# Reading edits to a nanobody against ribosomal protein uS10

The target is small ribosomal subunit protein uS10: MQNQRIRIRLKAFDHRLIDQATAEIVETAKRTGAQVRGPIPLPTRKERFTVLISPHVNKDARDQYEIRTHLRLVDIVEPTEKTVDALMRLDLAAGVDVQISLG

The starting binder is a 123-residue nanobody: EVQLVESGGGVVQPGGSLRLSCAASGFTVSDAGLYWYRQAAGIERELIASIKRSGTIHYVDSVKGRFTISRDNSENTMYLQMNSLRAEDTGLYYCAAVLVEKDGLIFTFKTYWGQGTLVTVSS

Here is the predicted structure of the unmutated complex.
Amino acid sequence: MQNQRIRIRLKAFDHRLIDQATAEIVETAKRTGAQVRGPIPLPTRKERFTVLISPHVNKDARDQYEIRTHLRLVDIVEPTEKTVDALMRLDLAAGVDVQISLG
Amino acid sequence: EVQLVESGGGVVQPGGSLRLSCAASGFTVSDAGLYWYRQAAGIERELIASIKRSGTIHYVDSVKGRFTISRDNSENTMYLQMNSLRAEDTGLYYCAAVLVEKDGLIFTFKTYWGQGTLVTVSS
Repeated sequence: MQNQRIRIRLKAFDHRLIDQATAEIVETAKRTGAQVRGPIPLPTRKERFTVLISPHVNKDARDQYEIRTHLRLVDIVEPTEKTVDALMRLDLAAGVDVQISLG
Repeated sequence: EVQLVESGGGVVQPGGSLRLSCAASGFTVSDAGLYWYRQAAGIERELIASIKRSGTIHYVDSVKGRFTISRDNSENTMYLQMNSLRAEDTGLYYCAAVLVEKDGLIFTFKTYWGQGTLVTVSS
């Protein structure tokens, strides 16, 4: 078997959901005998929107909004076949986007 | 194309009952984690009930014993039976599904949301 690493990226608008999902992923990997590196909180991504009140109003009449996206990175070192199967079977909460990259 | 369509909302008196439906298309309900959320005016959307792919069901304390989540694989639909309704149950009810999508060596857990159905509990 080749030396394989699983990289897991999580993002969510709710920090409580991302922490729960991260903890579940870490616990699952450890139960299968894999080594876990992380979780690493990545810088929170902030996006600002400018909303014009009216197209006829001068540019100084604006509202600004901010959306924050929380990010986590988890690396799994030397995963087993049980590790991959267990991760694929997870039932993670709604509102967390999780990307799992193999190899 | 994955879609979720809620129905069954309406106006009901305190103590009454409603059954919400969440019709799914583009996936089989048994392959997804399924969720009901509600949002009252000015409040963040809150989880109220879930059914995991395994069939394991969870409720928040405020609805436990009054609400029942279920799924019907033959109709590809999730339900929320709401009994003993109270004024604080008023809000916009959303269903959600979490699917695992595969693209080569990349697996993504992705959430799909319905549009919401309004429930009003009032005298």

The site centers on the target's C-terminal stretch: a helix carrying Leu87 to Arg89, a loop from Leu90 to Val96, and a strand from Asp97 to Ser101, followed by Leu102. The binder's CDR3 loop pairs with that strand, while CDR1, CDR2 and the framework meet the loop and nearby helices. Numbering is sequential along each chain, with no antibody numbering scheme.

All structures here are computer models, and every effect on binding is predicted from them rather than measured. Each candidate is made from and compared with the working design, the best so far.

## 1. Arg53Met

What does Arg53Met do to affinity for the target? It lowers predicted affinity.

In CDR2, Arg53 forms a salt bridge with target Asp91 and hydrogen bonds to the backbone of target Met88, Arg89 and Leu90. The methionine candidate cannot be placed reliably. Its side chain has no charge and donates no hydrogen bonds, which probably explains the loss. Arg53 stays.

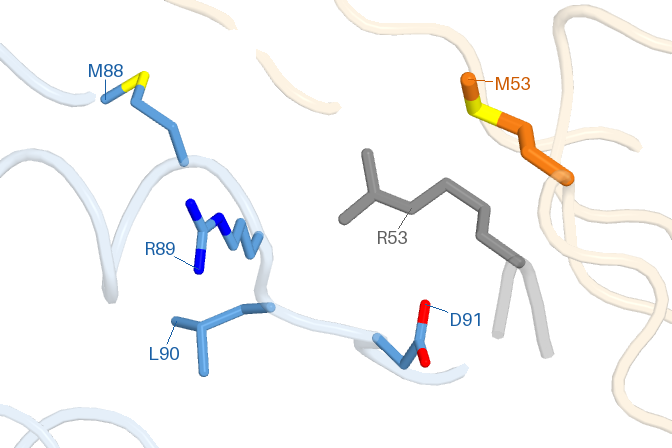
Arg53Met, with the old side chain in gray, the new in orange, and target Met88, Arg89, Leu90 and Asp91 in blue. Throughout, dashed lines are the polar contacts of just the one model drawn; only those that persist from model to model count as bonds in the text.

## 2. Val98Trp

Is Val98Trp a good idea or a bad idea for binding? A bad idea: predicted binding drops.

The binder's Val98, in CDR3, rests against target Ala94. With tryptophan, the model finds no convincing arrangement, suggesting too little room for a double ring beside the target loop. Valine stays.

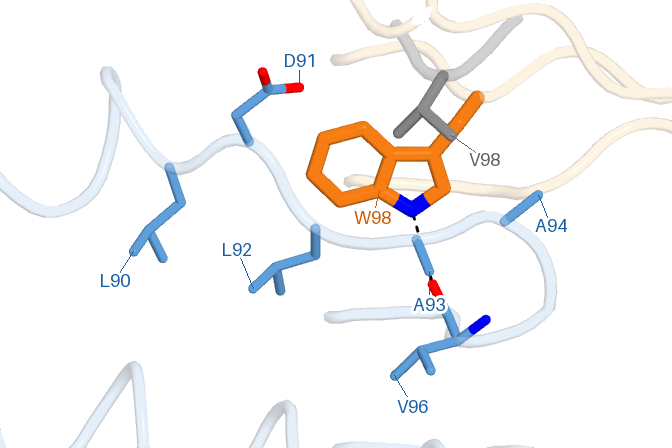
Val98Trp beside target Leu90 through Ala94 and Val96.

## 3. Arg53Trp

Would Arg53Trp strengthen the binder's grip? No, it weakens the predicted grip.

Arginine's links to target Asp91 and the nearby backbone are again at stake, and the new complex is uncertain. Since both a flexible and an aromatic replacement fall short, bulk seems a poor substitute for arginine's polar tip. The edit is dropped.

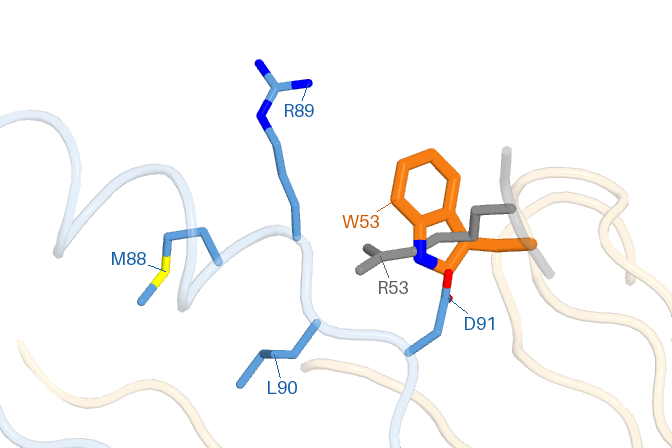
Arg53Trp beside target Met88 through Asp91.

## 4. Leu99Val

What does Leu99Val do to affinity? It raises computed affinity.

Neither leucine nor valine at this CDR3 position keeps a steady contact with the target, so contacts do not explain the gain. Valine favors extended backbones and might help shape CDR3. Val99 enters the working design.

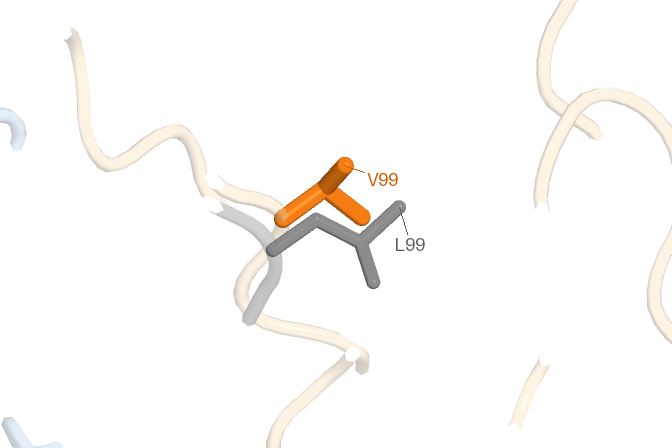
Leu99Val, with no target residue near enough to draw.

## 5. Phe107Ile

Phe107Ile: good or bad for binding? Good, as predicted affinity rises.

In CDR3, Phe107 lies against target Met88 and Leu102 and bonds backbone to backbone with target Ile100. Isoleucine keeps all of this and also nestles against Ile100. Its branched shape seems to fit this hydrophobic patch better, and it is carried forward.

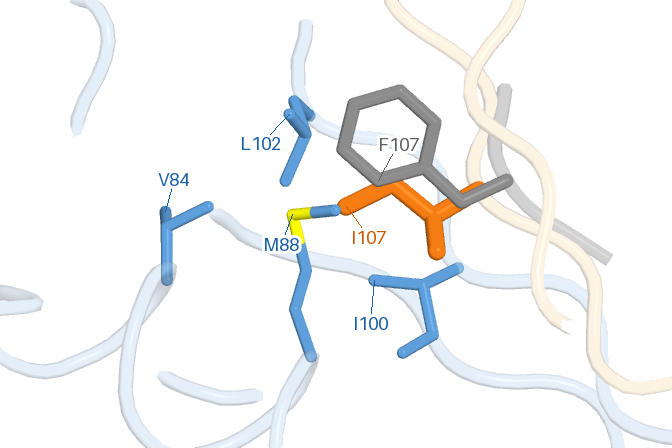
Phe107Ile with target Val84, Met88, Ile100 and Leu102.

## 6. Lys110Arg

Would Lys110Arg tighten the grip? No, modelled binding stays roughly where it was.

Either side chain at this CDR3 position only grazes target Asp97. The edit preserves the positive charge and adds no contact, which fits the level result. Lys110 stays.

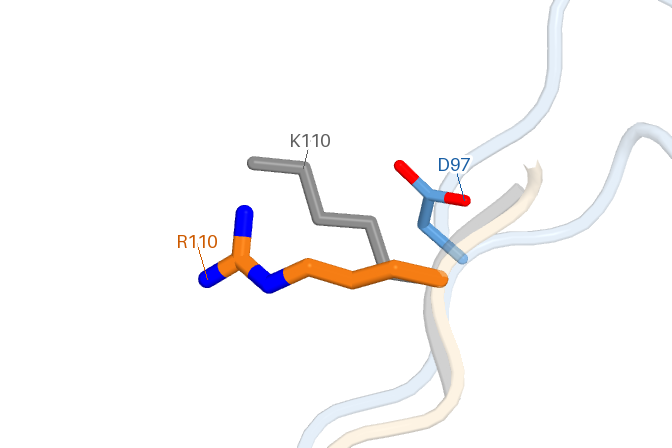
Lys110Arg near target Asp97.

## 7. Lys52Arg and Thr111Val

What do Lys52Arg and Thr111Val together do to affinity? They lower predicted affinity sharply.

Lys52 in CDR2 leans on target Asp91. Thr111 in CDR3 touches target Ala94 and Gly95, hydrogen bonds to the Gly95 backbone, and uses its own backbone to bond with target Asp97. The edited binder has no dependable placement. Valine lacks threonine's hydroxyl, and arginine may crowd the loop, but neither edit can be blamed alone. Both are dropped.

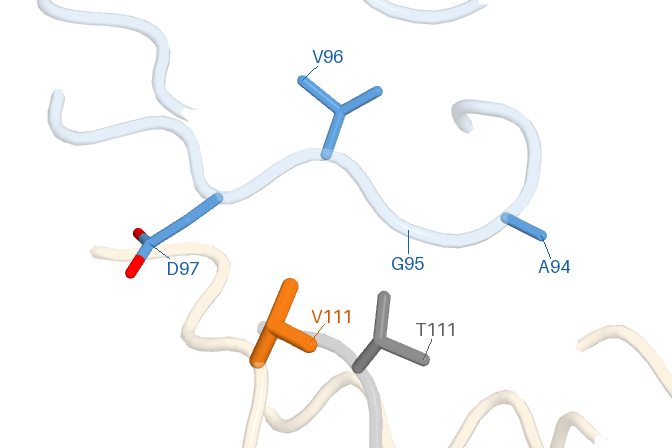
Thr111Val beside target Ala94 through Asp97.

## 8. Val98Arg

Is Val98Arg a good move for binding? No, computed binding falls steeply.

The binder's compact valine against target Ala94 gives way to a long, charged side chain, and no trustworthy complex emerges. As with tryptophan, crowding is a likely cause, perhaps compounded by burying a charge. Valine stays.

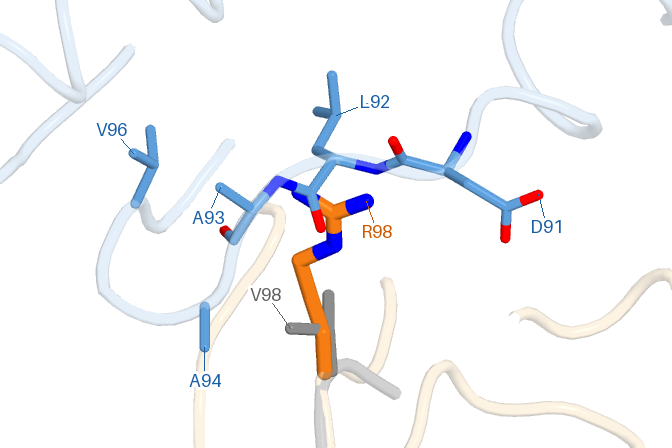
Val98Arg laid onto the earlier design's pose, with target Asp91 through Ala94 and Val96.

## 9. Tyr35Lys and Glu101Arg

Would Tyr35Lys with Glu101Arg strengthen the grip? Yes, the pair strengthens predicted binding.

In CDR1, Tyr35 touches target Ala94 and hydrogen bonds to the backbone of target Leu92, whereas lysine sits against target Ala93. Binder position 101, in CDR3, has no lasting target contact before or after. These contacts offer no clear reason for the gain, and the credit cannot be divided. Both edits join the working design.

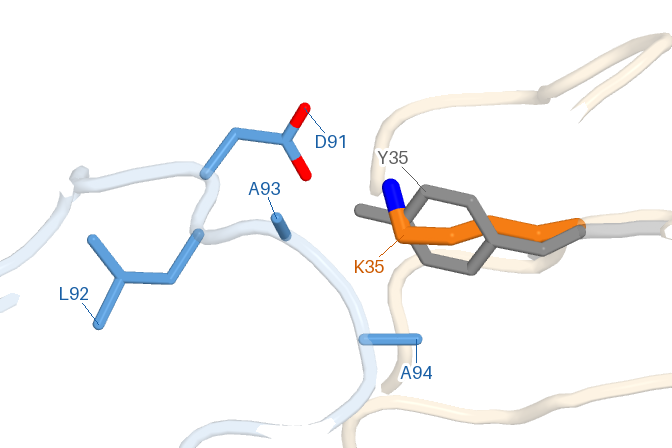
Tyr35Lys beside target Asp91 through Ala94.

## 10. Ile106Val

What does Ile106Val do to affinity? Nothing meaningful; predicted affinity holds steady.

Ile106 in CDR3 lies across target Gln99 and Ser101. The shorter valine reaches only Gln99, suggesting that the Ser101 contact adds little. The working design keeps isoleucine.

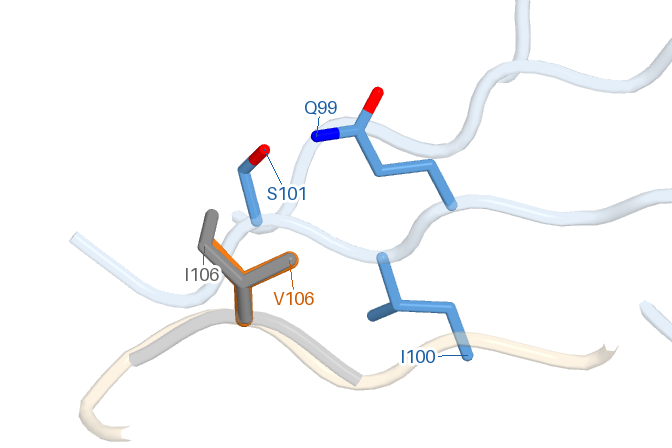
Ile106Val with target Gln99, Ile100 and Ser101.

## 11. Thr111Leu

Thr111Leu: good idea or bad idea? Bad, with a large drop in expected binding.

Threonine fits against target Ala94 and Gly95, with hydrogen bonds to Gly95 and Asp97. The leucine candidate cannot be positioned with confidence. Leucine is larger and has no hydroxyl to offer the Gly95 backbone. The earlier valine also lacks that group, so a small hydrogen-bonding side chain probably suits this spot. Thr111 stays.

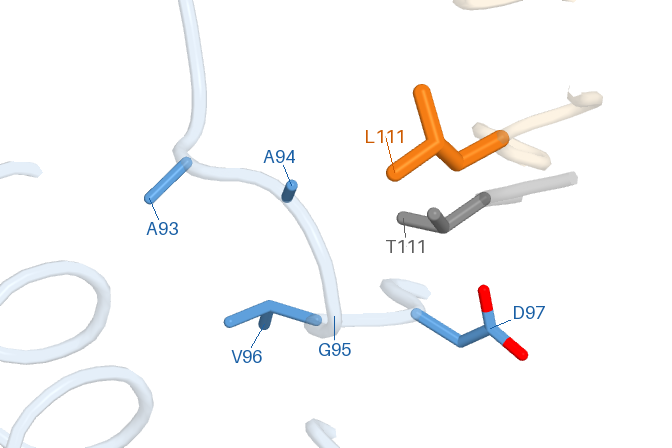
Thr111Leu beside target Ala93 through Asp97.

## 12. Val98Leu and Lys102Arg

Would Val98Leu with Lys102Arg improve the binder's hold? No, the modelled hold is far weaker.

At binder position 98, leucine meets target Leu92 in place of Ala94. The binder's Lys102, also in CDR3, rests on target Met88, while arginine merely brushes target Val84, Met88 and Leu102. Binder Phe109 gains contact with target Ile100, evidently without making up the loss. Either edit could be responsible, though the result agrees with the other enlargements at position 98. Neither is kept.

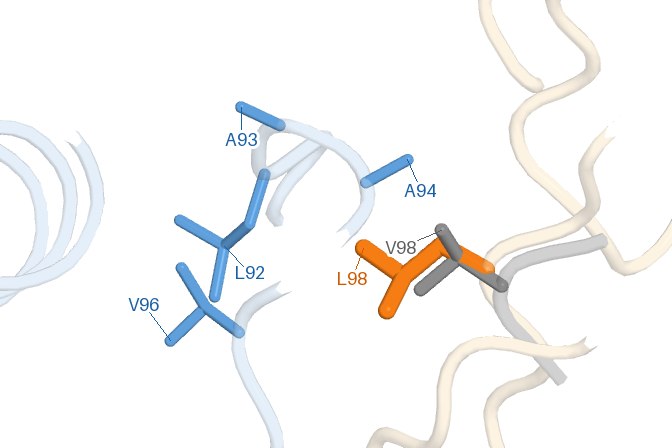
Val98Leu with target Leu92, Ala93, Ala94 and Val96.

## 13. Leu105Asn

How does Leu105Asn affect affinity? Computed affinity is about unchanged.

At this CDR3 position, both residues touch target Leu102 and pair with its backbone. Main-chain bonding may matter more here than a hydrophobic side chain. Leu105 stays.

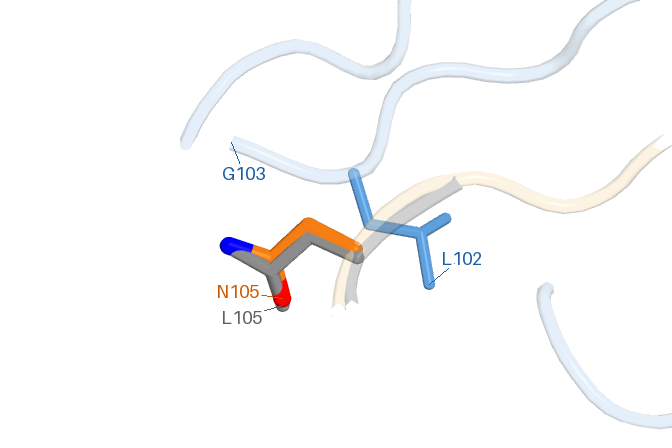
Leu105Asn beside target Leu102 and Gly103.

## 14. Lys35Leu

Is Lys35Leu good or bad for binding? Bad, as predicted binding drops.

This CDR1 residue shifts its contact from target Ala93 to Ala94. Elsewhere, binder Arg53 gains contact with target Arg89, plus a salt bridge and a backbone hydrogen bond to target Asp91. The binder's framework Glu44, however, loses its salt bridge to target Arg16. Leucine may shift the binder unfavorably, or the position may prefer a polar group. Lys35 stays.

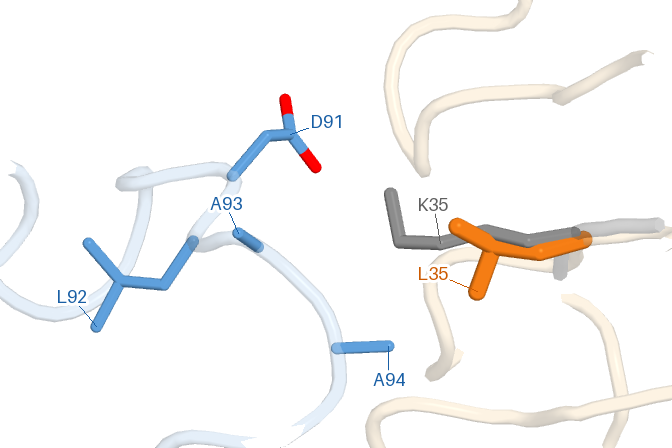
Lys35Leu beside target Asp91 through Ala94.

## 15. Leu105Asn and Phe109His

Would Leu105Asn with Phe109His strengthen the grip? No, predicted binding stays about level.

Asn105 keeps the backbone pairing with target Leu102 but no longer packs against it. Further along CDR3, His109 preserves phenylalanine's contacts with target Leu90, Leu92 and Val98, including the backbone pairing with Val98. It also hydrogen bonds to the backbone of target Leu87, which may offset its less hydrophobic ring. Neither edit is carried forward.

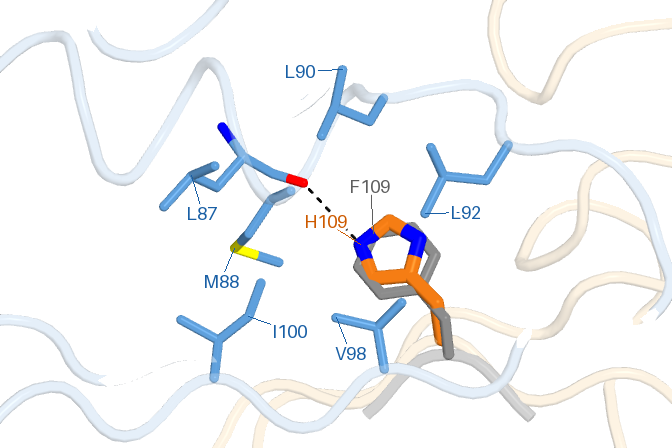
Phe109His among target Leu87, Met88, Leu90, Leu92, Val98 and Ile100.

## 16. Lys35Glu

What does Lys35Glu do to affinity? Very little; modelled affinity holds steady.

Lysine's contact with target Ala93 is exchanged for a hydrogen bond from glutamate to the backbone of target Ala94. Opposite charges fare alike while leucine fares worse, suggesting that polarity matters more than the sign of the charge. Lys35 stays.

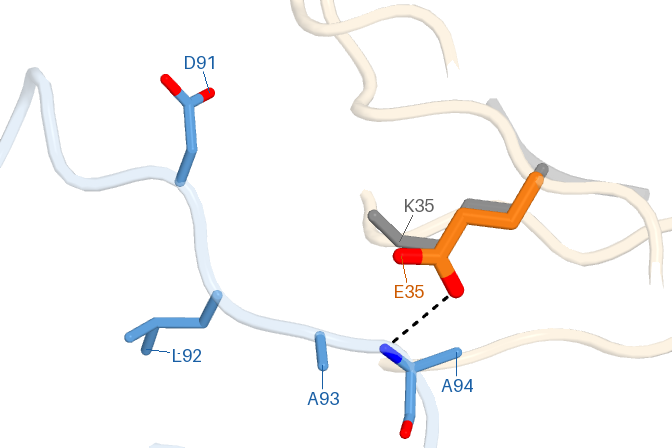
Lys35Glu beside target Asp91 through Ala94.

## The resulting design

The best design carries Tyr35Lys, Leu99Val, Glu101Arg and Phe107Ile. Its predicted binding is far better than that of the start, and its interface is modelled with confidence.

Its sequence is: EVQLVESGGGVVQPGGSLRLSCAASGFTVSDAGLKWYRQAAGIERELIASIKRSGTIHYVDSVKGRFTISRDNSENTMYLQMNSLRAEDTGLYYCAAVVVRKDGLIITFKTYWGQGTLVTVSS

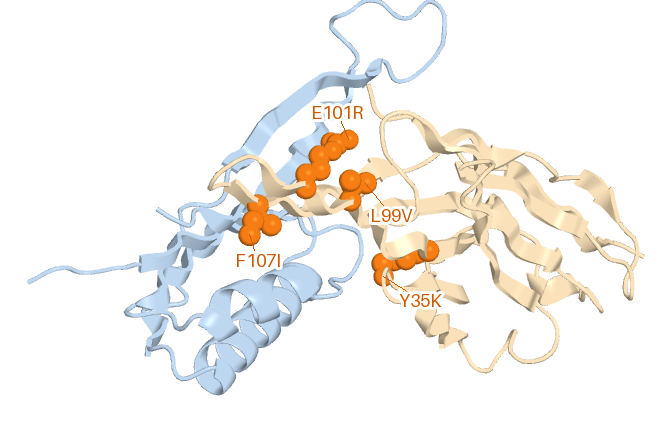
The whole final complex, with the target in pale blue, the binder in pale orange, and side chains that differ from the start as orange spheres.

## What this target wants from a binder

The predictions favor a CDR3 that runs along the target's last strand, with binder positions 105, 107 and 109 bonding to the backbones of target Leu102, Ile100 and Val98. Isoleucine is preferred to phenylalanine at 107, and a ring at 109 covers the hydrophobic patch around target Leu90 and Leu92. Asn105, Val106 and Arg110 are tolerated in the binder without predicted gain, as is His109 alongside Asn105.

Around target Ala94, the models favor the binder's compact Val98 and small, hydrogen-bonding Thr111, with framework Tyr37 and Trp113 also in contact. Binder position 35 does well with a flexible side chain of either charge. Position 53 favors arginine, which in the final model hydrogen bonds to the target's Met88 backbone. Salt bridges join binder Glu44 to target Arg16 and binder Lys110 to target Asp97. Valine is favored at binder position 99 despite having no steady target contact.

The predictions argue against enlarging the binder's Val98, putting leucine at 111 or 35, or trading Arg53 for a hydrophobic residue.